# Nanobody mutations against translation initiation factor 2 subunit beta

The target is translation initiation factor 2 subunit beta: MSEDYEKLLDRALEQVPKAVLESSRFQIPEAEVAIVGNRTILRNFRSIASALNREPEHLIKYLLRELGVAGNIEGTQAVFQGKFLNTAVDERIRRYVEEFVLCRECGKPDTRLERRERFYILRCEACGARASMRSV

The starting nanobody, with residues numbered sequentially: EVQLVESGGGQVETGGSLRLSCQASGSLSDLLKVAWFRQRPGKEREFVATIGISLGRITYGSSVKGRFTISRDNAKSTVYLQMNSLKPEDTAVYYCYALQLKGSSWGQGTQVTVSS

Predicted starting complex, target first:
């Protein structure tokens, strides 16, 4: 009779390296921008939000504030009322990730942002830490 | 993909200090964070310290808090780990880790040995 299932499961879980759990899944598409007149079109906006596991509405609000312009979501794209190169957009995305995606206890990106009535909870799926956060 | 090269490992007595360096192949400004991990004999790789590049947020593992300090020098594209009050249980291979939007990279590791 095999050893009890619980012991085998515990042993298997203990053998999963933390490095494997942390590093292999975080790949965010590079910002694909086009400047049309006085506007910037972030063509792959929803792909970026999806890869970050974040609500598009939360991300766009942050980007508009950080870029200092008006704008909106149009389909899969974000439209900013200003001229920005992809490097400027990527810089703000990096700031967003550090502030709203990386766990404040362990630094891992395996997190969810859960909306409450007047604030958000950043929950880390790697270490279980929780932090309340201001709205954008 | 960024390349990372660790240096500064070696042998030191209990209570001593070492400074590890992690040099990145490109500008640190392109990174999300740089972290130090370590693998002690017979143990899984564990978190030691991290520094976020854009906001400068720093976090330490509980076993090293108060003894280790992470810092950076942007001009040299280098992140440091200052290790003070070293103990035998700090003996490990120390790895540099960098996270980018495009993915992550590990260094080759540097050995730190703390003797009694």

All structures and effects on binding are computed, and none has been tested experimentally.

## Trial 1: Ser54Gly/Lys102Ser

Ser54Gly/Lys102Ser gives a far poorer predicted binder than the starting design. In the binder's CDR2, Ser54 lies against target Arg95 and hydrogen-bonds through its backbone to Glu98, while Lys102 in CDR3 only grazes the target. The variant cannot be placed reliably. Glycine may loosen CDR2, but the two effects cannot be separated.

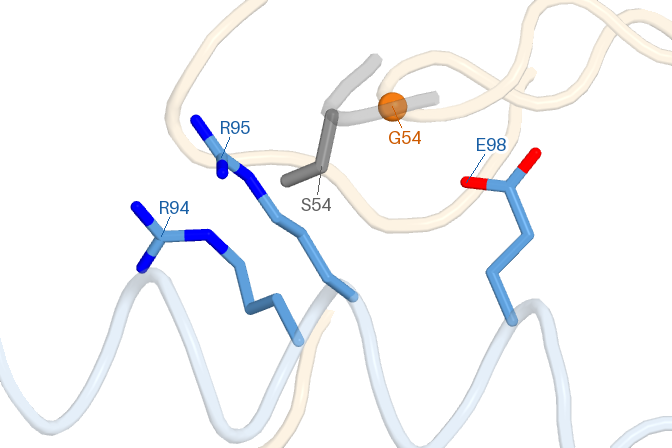
Ser54Gly near target Arg94, Arg95 and Glu98, with the old side chain gray, the new residue orange and target residues blue. Here and below, any dashes link polar atoms that lie close in one sampled model; the text follows the consensus of the predictions, so the two can differ.

## Trial 2: Asp30Gly

With Asp30Gly, predicted affinity rises, and this becomes the running best. The CDR1 position makes only marginal contact with target Arg94, before and after. The contacts do not explain the gain, though the aspartate evidently offers no net benefit despite the nearby positive charge.

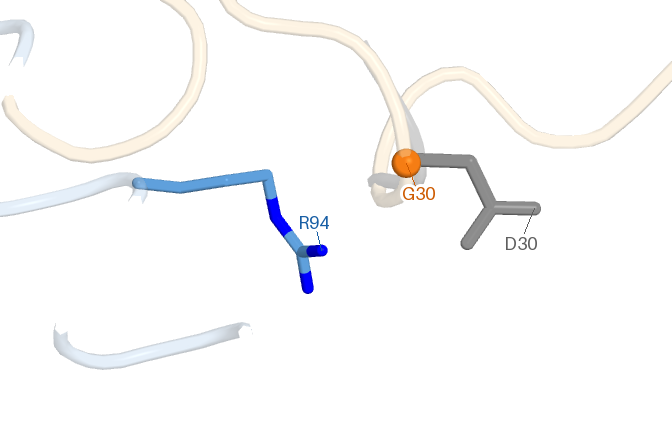
Asp30Gly beside target Arg94, with the old binder laid onto the new pose.

## Trial 3: Gly52Ala/Thr59Ser

Gly52Ala/Thr59Ser is predicted to bind much worse than the running best. Binder Gly52 skims target Glu98, and Thr59 hydrogen-bonds to the backbone of target Arg104 while resting against Glu105. No dependable pose emerges for the variant. An added methyl at 52 could crowd CDR2, or a missing one at 59 could weaken its packing.

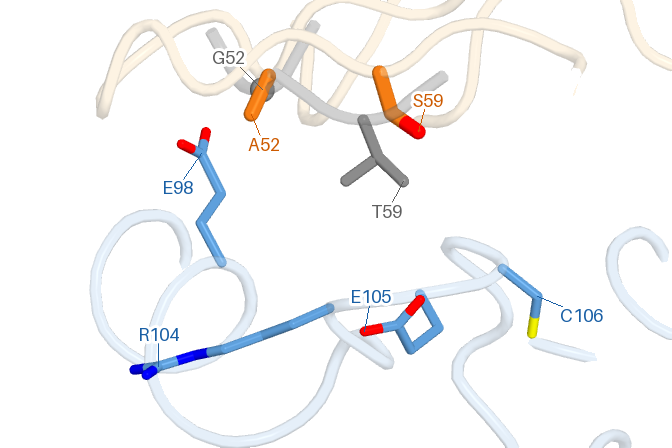
Gly52Ala and Thr59Ser with target Glu98, Arg104, Glu105 and Cys106.

## Trial 4: Leu101Thr/Gly103Ser

Predicted affinity falls sharply with Leu101Thr/Gly103Ser. In CDR3, Leu101 nestles among target Ile28, Ile93 and Arg94, and the backbones of binder residues 101 and 103 hydrogen-bond to those of target Ile28 and Phe26, respectively.

Thr101 keeps its contacts with Ile28 but no longer reaches Ile93 or Arg94. Ser103 loses the bond to Phe26, and the pose shifts. Threonine is probably too short and polar for this site, and serine may disfavor the conformation that glycine allows.

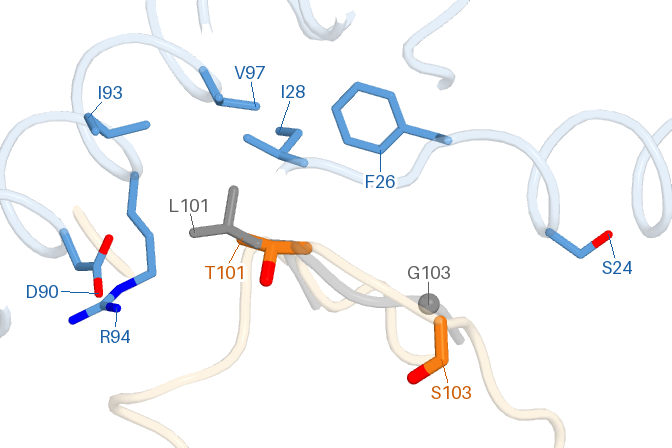
Leu101Thr and Gly103Ser with target Phe26, Ile28, Ile93 and Arg94.

## Trial 5: Ser54Arg/Leu55Gly

Ser54Arg/Leu55Gly is a far poorer predicted binder. Both CDR2 residues originally direct backbone hydrogen bonds to target Glu98, with Ser54 against target Arg95 and Leu55 across Glu98 and Glu99. The new pose is too uncertain to interpret. Plausibly, arginine is repelled by Arg95, and glycine gives up the leucine's packing surface.

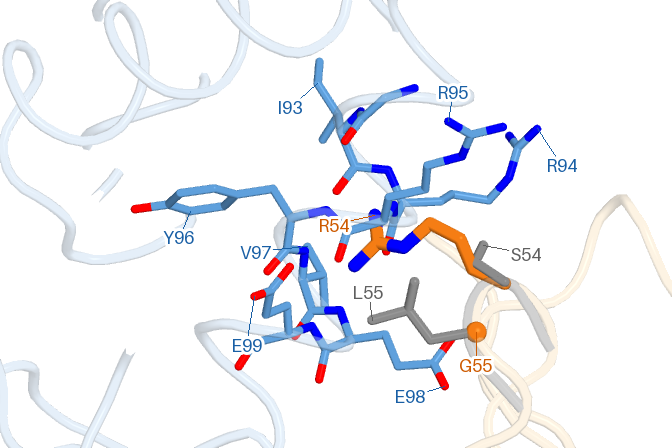
Ser54Arg and Leu55Gly laid onto the earlier pose, near target Arg95, Glu98 and Glu99.

## Trial 6: Leu32Gln/Tyr97Arg

The pair Leu32Gln/Tyr97Arg is predicted to bind far worse. Leu32 in CDR1 sits against target Phe26, Arg94 and Val97, whereas Tyr97 in CDR3 just brushes target Ser23. The variant has no reliable placement. A polar amide in that largely hydrophobic patch is a likely cost, though the arginine may contribute.

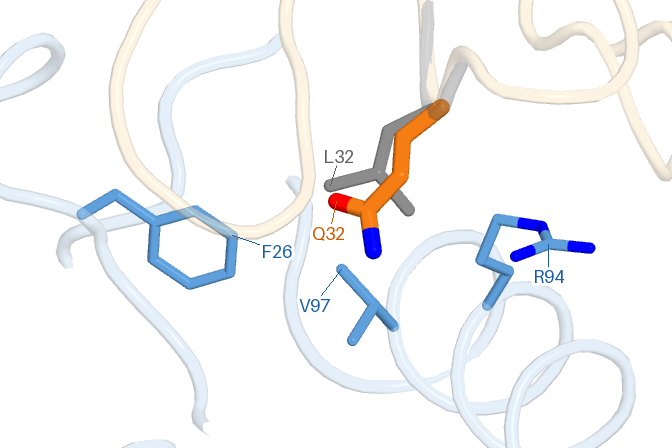
Leu32Gln laid onto the earlier pose, with target Phe26, Arg94 and Val97.

## Trial 7: Ser104Thr

Ser104Thr is inferior to the running best by the score. The CDR3 serine lightly touches target Ser24, and threonine makes similarly faint contact with Ser23 and Ser24. These contacts do not account for the decline; the branched side chain may suit the loop's conformation less well.

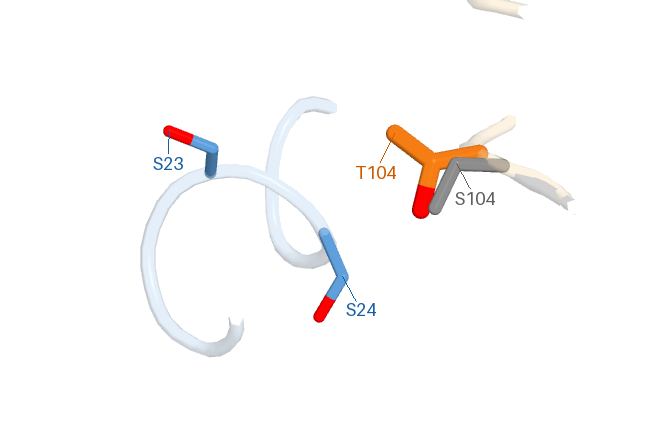
Ser104Thr beside target Ser23 and Ser24.

## Trial 8: Lys33Ser/Gln100Arg

Lys33Ser/Gln100Arg is a better predicted binder, and both mutations are carried forward. Lys33 in CDR1 leaned on target Leu102 and hydrogen-bonded to the Gly107 backbone; serine retains only a glancing contact with Leu102. Binder position 100 remains at the fringe of target Phe26.

The pose shifts, bringing binder Phe47, Leu55 and Leu99 against target Glu105, Arg95 and Pro109, respectively. Binder Arg57 loses its hydrogen bond to the target Glu98 backbone and its packing with the like-charged target Arg104. A smaller residue at 33 may let the nanobody settle more favorably, but neither mutation is tested alone.

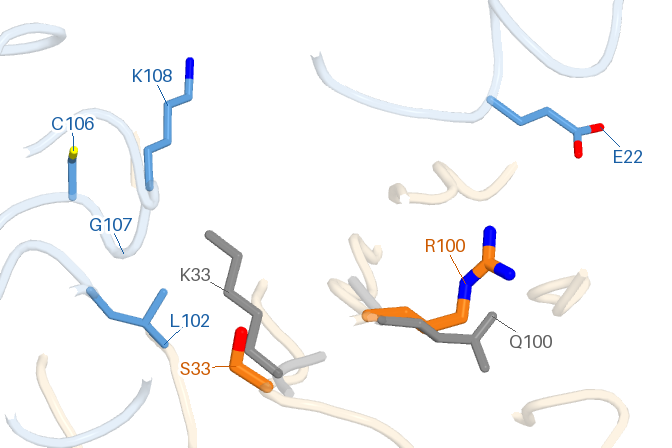
Lys33Ser and Gln100Arg with target Leu102, Cys106, Gly107 and Lys108.

## Trial 9: Ser33Tyr/Ser54Tyr

With Ser33Tyr/Ser54Tyr, predicted affinity falls steeply. Binder Tyr33 restores the contacts that lysine made with target Leu102 and Gly107, and Tyr54 preserves the serine's contacts with target Arg95 and Glu98.

Elsewhere, binder Phe47 and Leu55 lose their packing with target Glu105 and Arg95. Binder Arg57 returns against target Arg104 and loses the bond from its own backbone to Glu98. Much of the preceding rearrangement is thus undone, suggesting that bulk at one or both positions costs more than its local contacts repay.

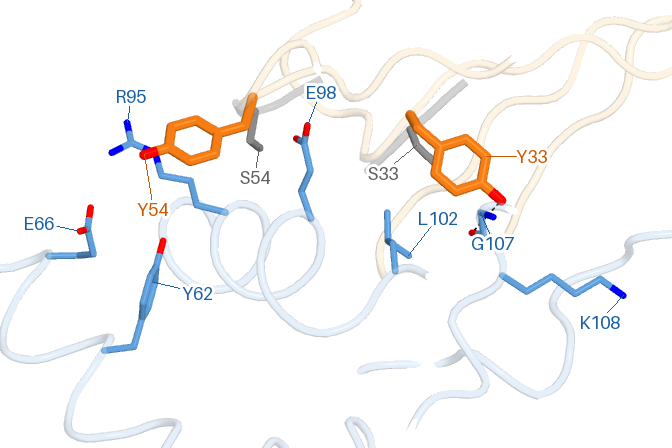
Ser33Tyr and Ser54Tyr with target Arg95, Glu98, Leu102 and Gly107.

## Trial 10: Leu31Lys/Ser54Tyr

Leu31Lys/Ser54Tyr is also predicted to bind much worse. Leu31 in CDR1 scarcely reaches target Arg94, while binder Ser54 engages target Arg95 and Glu98. The variant's position on the target is unresolved. Tyr54 is common to this loss and the last, which casts suspicion on it, although lysine near Arg94 could also be unfavorable.

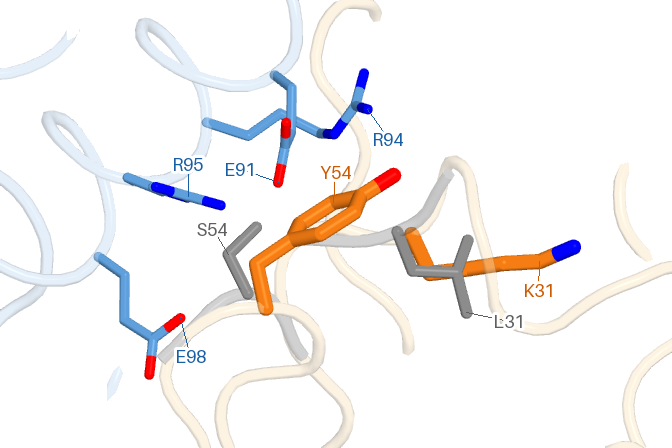
Leu31Lys and Ser54Tyr laid onto the earlier pose, with target Glu91, Arg94, Arg95 and Glu98.

## Trial 11: Leu32Ile/Tyr97Trp

Predicted affinity rises with Leu32Ile/Tyr97Trp, making this the running best. Binder Ile32 keeps the leucine's contacts with target Phe26, Arg94 and Val97 and adds Glu98. Binder Tyr97 had no consistent partner by this stage, whereas tryptophan just reaches target Gly107 and Pro109.

Binder Leu101 also gains contact with target Asp90, while binder Leu55 and Lys102 lose their packing with target Arg95 and Ile28. A subtly better hydrophobic fit is plausible, with the credit belonging to the pair.

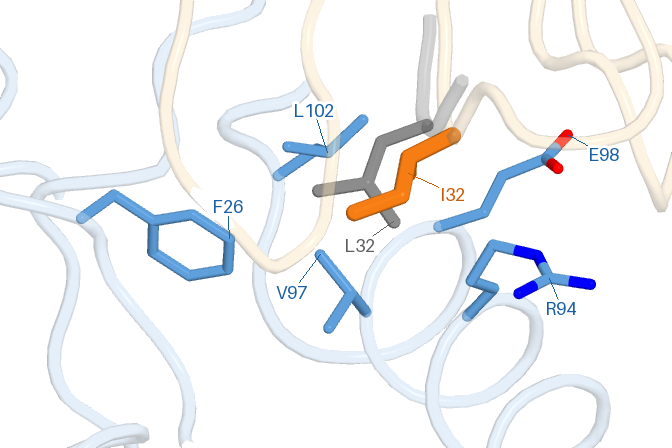
Leu32Ile among target Phe26, Arg94, Val97, Glu98 and Leu102.

## Trial 12: Gly30Lys

Gly30Lys leaves predicted affinity essentially unchanged, so glycine stays. Like glycine, lysine has only slight contact with target Arg94. That a long side chain is tolerated suggests the earlier gain here came from removing aspartate more than from glycine's flexibility.

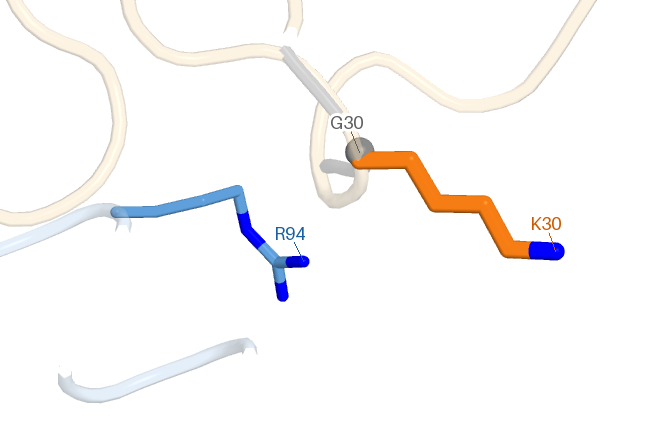
Gly30Lys beside target Arg94.

## Trial 13: Leu55Ile/Arg100Gln

Leu55Ile/Arg100Gln is predicted to bind about as well as the running best and is not kept. Binder Ile55 maintains the contacts with target Glu98 and Glu99 and adds Arg95, and binder Arg57 regains its bond to the Glu98 backbone. Gln100, like arginine, only grazes target Phe26. Unless the mutations offset each other, Arg100 matters little, pointing tentatively to Ser33 as the source of the gain in trial 8.

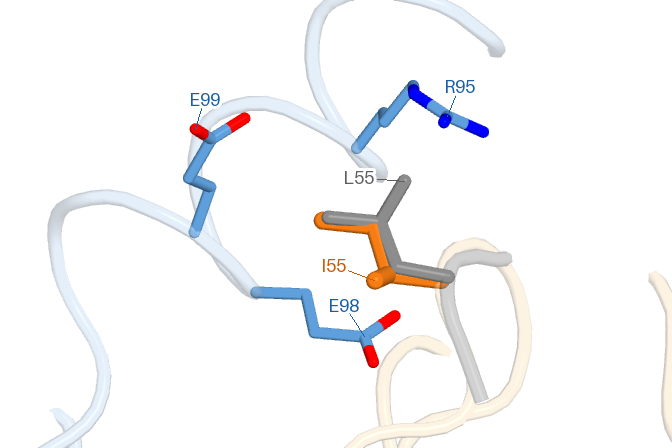
Leu55Ile with target Arg95, Glu98 and Glu99.

## Trial 14: Ile32Gln

Ile32Gln alone yields a far poorer predicted binder. The isoleucine fits against target Phe26, Arg94, Val97 and Glu98, and with glutamine no trustworthy pose remains. This isolates the substitution suspected in trial 6. The patch appears to need a nonpolar side chain, probably because an amide sheds water there without finding adequate hydrogen-bond partners.

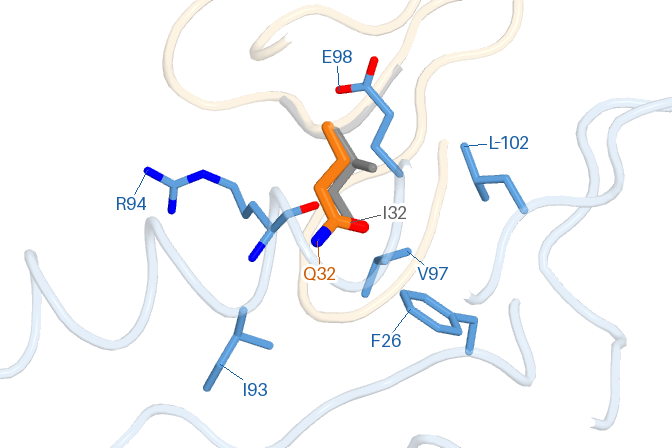
Ile32Gln laid onto the earlier pose, with target Phe26, Arg94, Val97 and Glu98.

## Trial 15: Leu99Phe/Gly103Lys

For Leu99Phe/Gly103Lys, predicted affinity falls a long way. Binder Leu99 bridges target Phe26 and Pro109, and Gly103 pairs with the Phe26 backbone. The variant cannot be positioned with any certainty. Phenylalanine may be too large, but both replacements of Gly103 have accompanied large losses, consistent with a need for glycine.

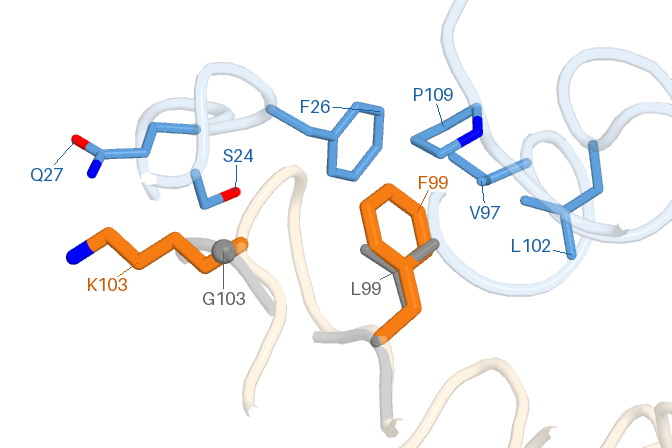
Leu99Phe and Gly103Lys laid onto the earlier pose, with target Phe26, Gln27 and Pro109.

## Trial 16: Leu101Phe

Leu101Phe is a comparable predicted binder, and leucine is retained. Phenylalanine preserves the backbone bond to target Ile28 and the packing with Ile28, Asp90, Ile93 and Arg94. Binder Leu55 and Arg57 gain contact with target Arg95 and Glu98, respectively, as Ile32 loses Glu98. The site seems to accept either large hydrophobic residue without rewarding extra volume.

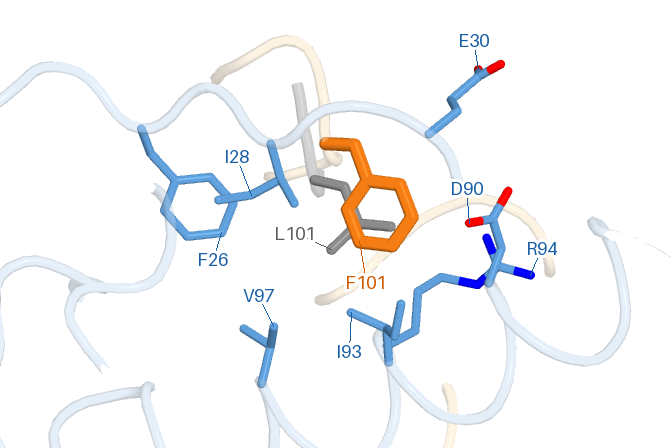
Leu101Phe among target Ile28, Asp90, Ile93 and Arg94.

## Trial 17: Leu55Tyr/Lys102Arg

With Leu55Tyr/Lys102Arg, predicted affinity holds roughly level, and the running best stands. Binder Tyr55 keeps the contacts with target Glu98 and Glu99, adds Arg95 and hydrogen-bonds to target Tyr62. Binder Lys102 formed a salt bridge with target Glu30, which arginine merely skims. The gain and loss may cancel, or both may be minor.

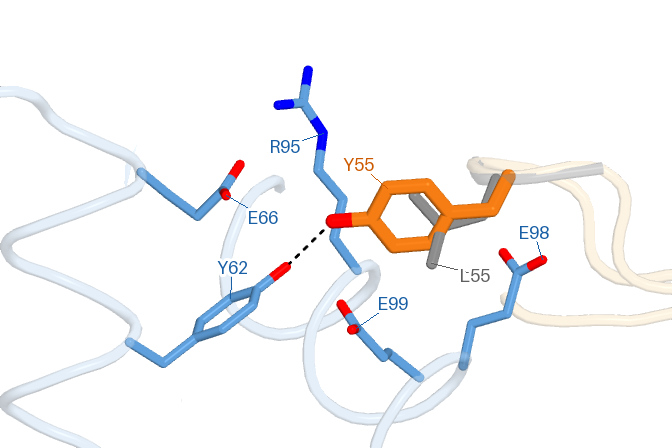
Leu55Tyr with target Tyr62, Arg95, Glu98 and Glu99.

## The final design and what the target wants

The best design comes from trial 11 and carries Asp30Gly/Leu32Ile/Lys33Ser/Tyr97Trp/Gln100Arg. It is predicted to bind far better than the start, with a confidently modeled interface.

Final sequence: EVQLVESGGGQVETGGSLRLSCQASGSLSGLISVAWFRQRPGKEREFVATIGISLGRITYGSSVKGRFTISRDNAKSTVYLQMNSLKPEDTAVYYCWALRLKGSSWGQGTQVTVSS

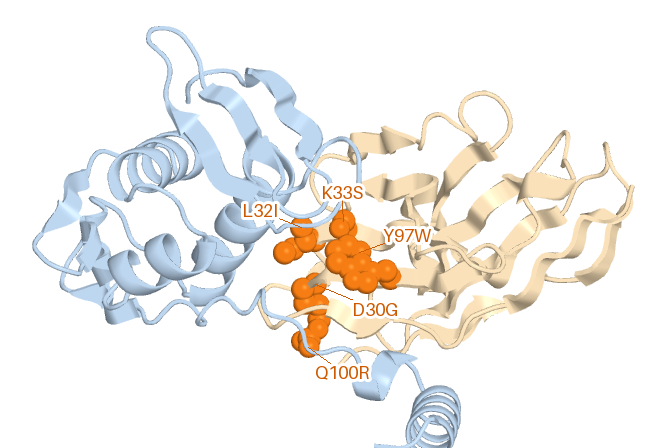
The final complex, with the target pale blue, the binder pale orange and side chains that differ from the start as orange spheres.

The predictions favor hydrophobic side chains over the target surface formed by Phe26, Ile28, Ile93, Val97 and the aliphatic part of Arg94. On the binder, that means isoleucine or leucine at 32, leucine at 99, and leucine or phenylalanine at 101.

Backbone hydrogen bonds flank this packing. Binder residues 53 to 57 converge on target Glu98, best served among the variants tried by Gly52, Ser54 and a sizable, largely nonpolar residue at 55. Binder Leu101 and Gly103 pair with the backbones of target Ile28 and Phe26. Toward the edges, binder Lys102 forms a salt bridge with target Glu30, and framework Phe37 and Phe47 cover target Lys108, Glu105 and Cys106.

The models also favor a small residue at binder position 33 and serine over threonine at 104, while 30 accepts glycine or lysine better than aspartate. The clearest thing to avoid is glutamine at 32. Bulk at 33 or 54, a short polar residue at 101 and replacement of Gly103 also look unfavorable, although that evidence comes only from paired mutations.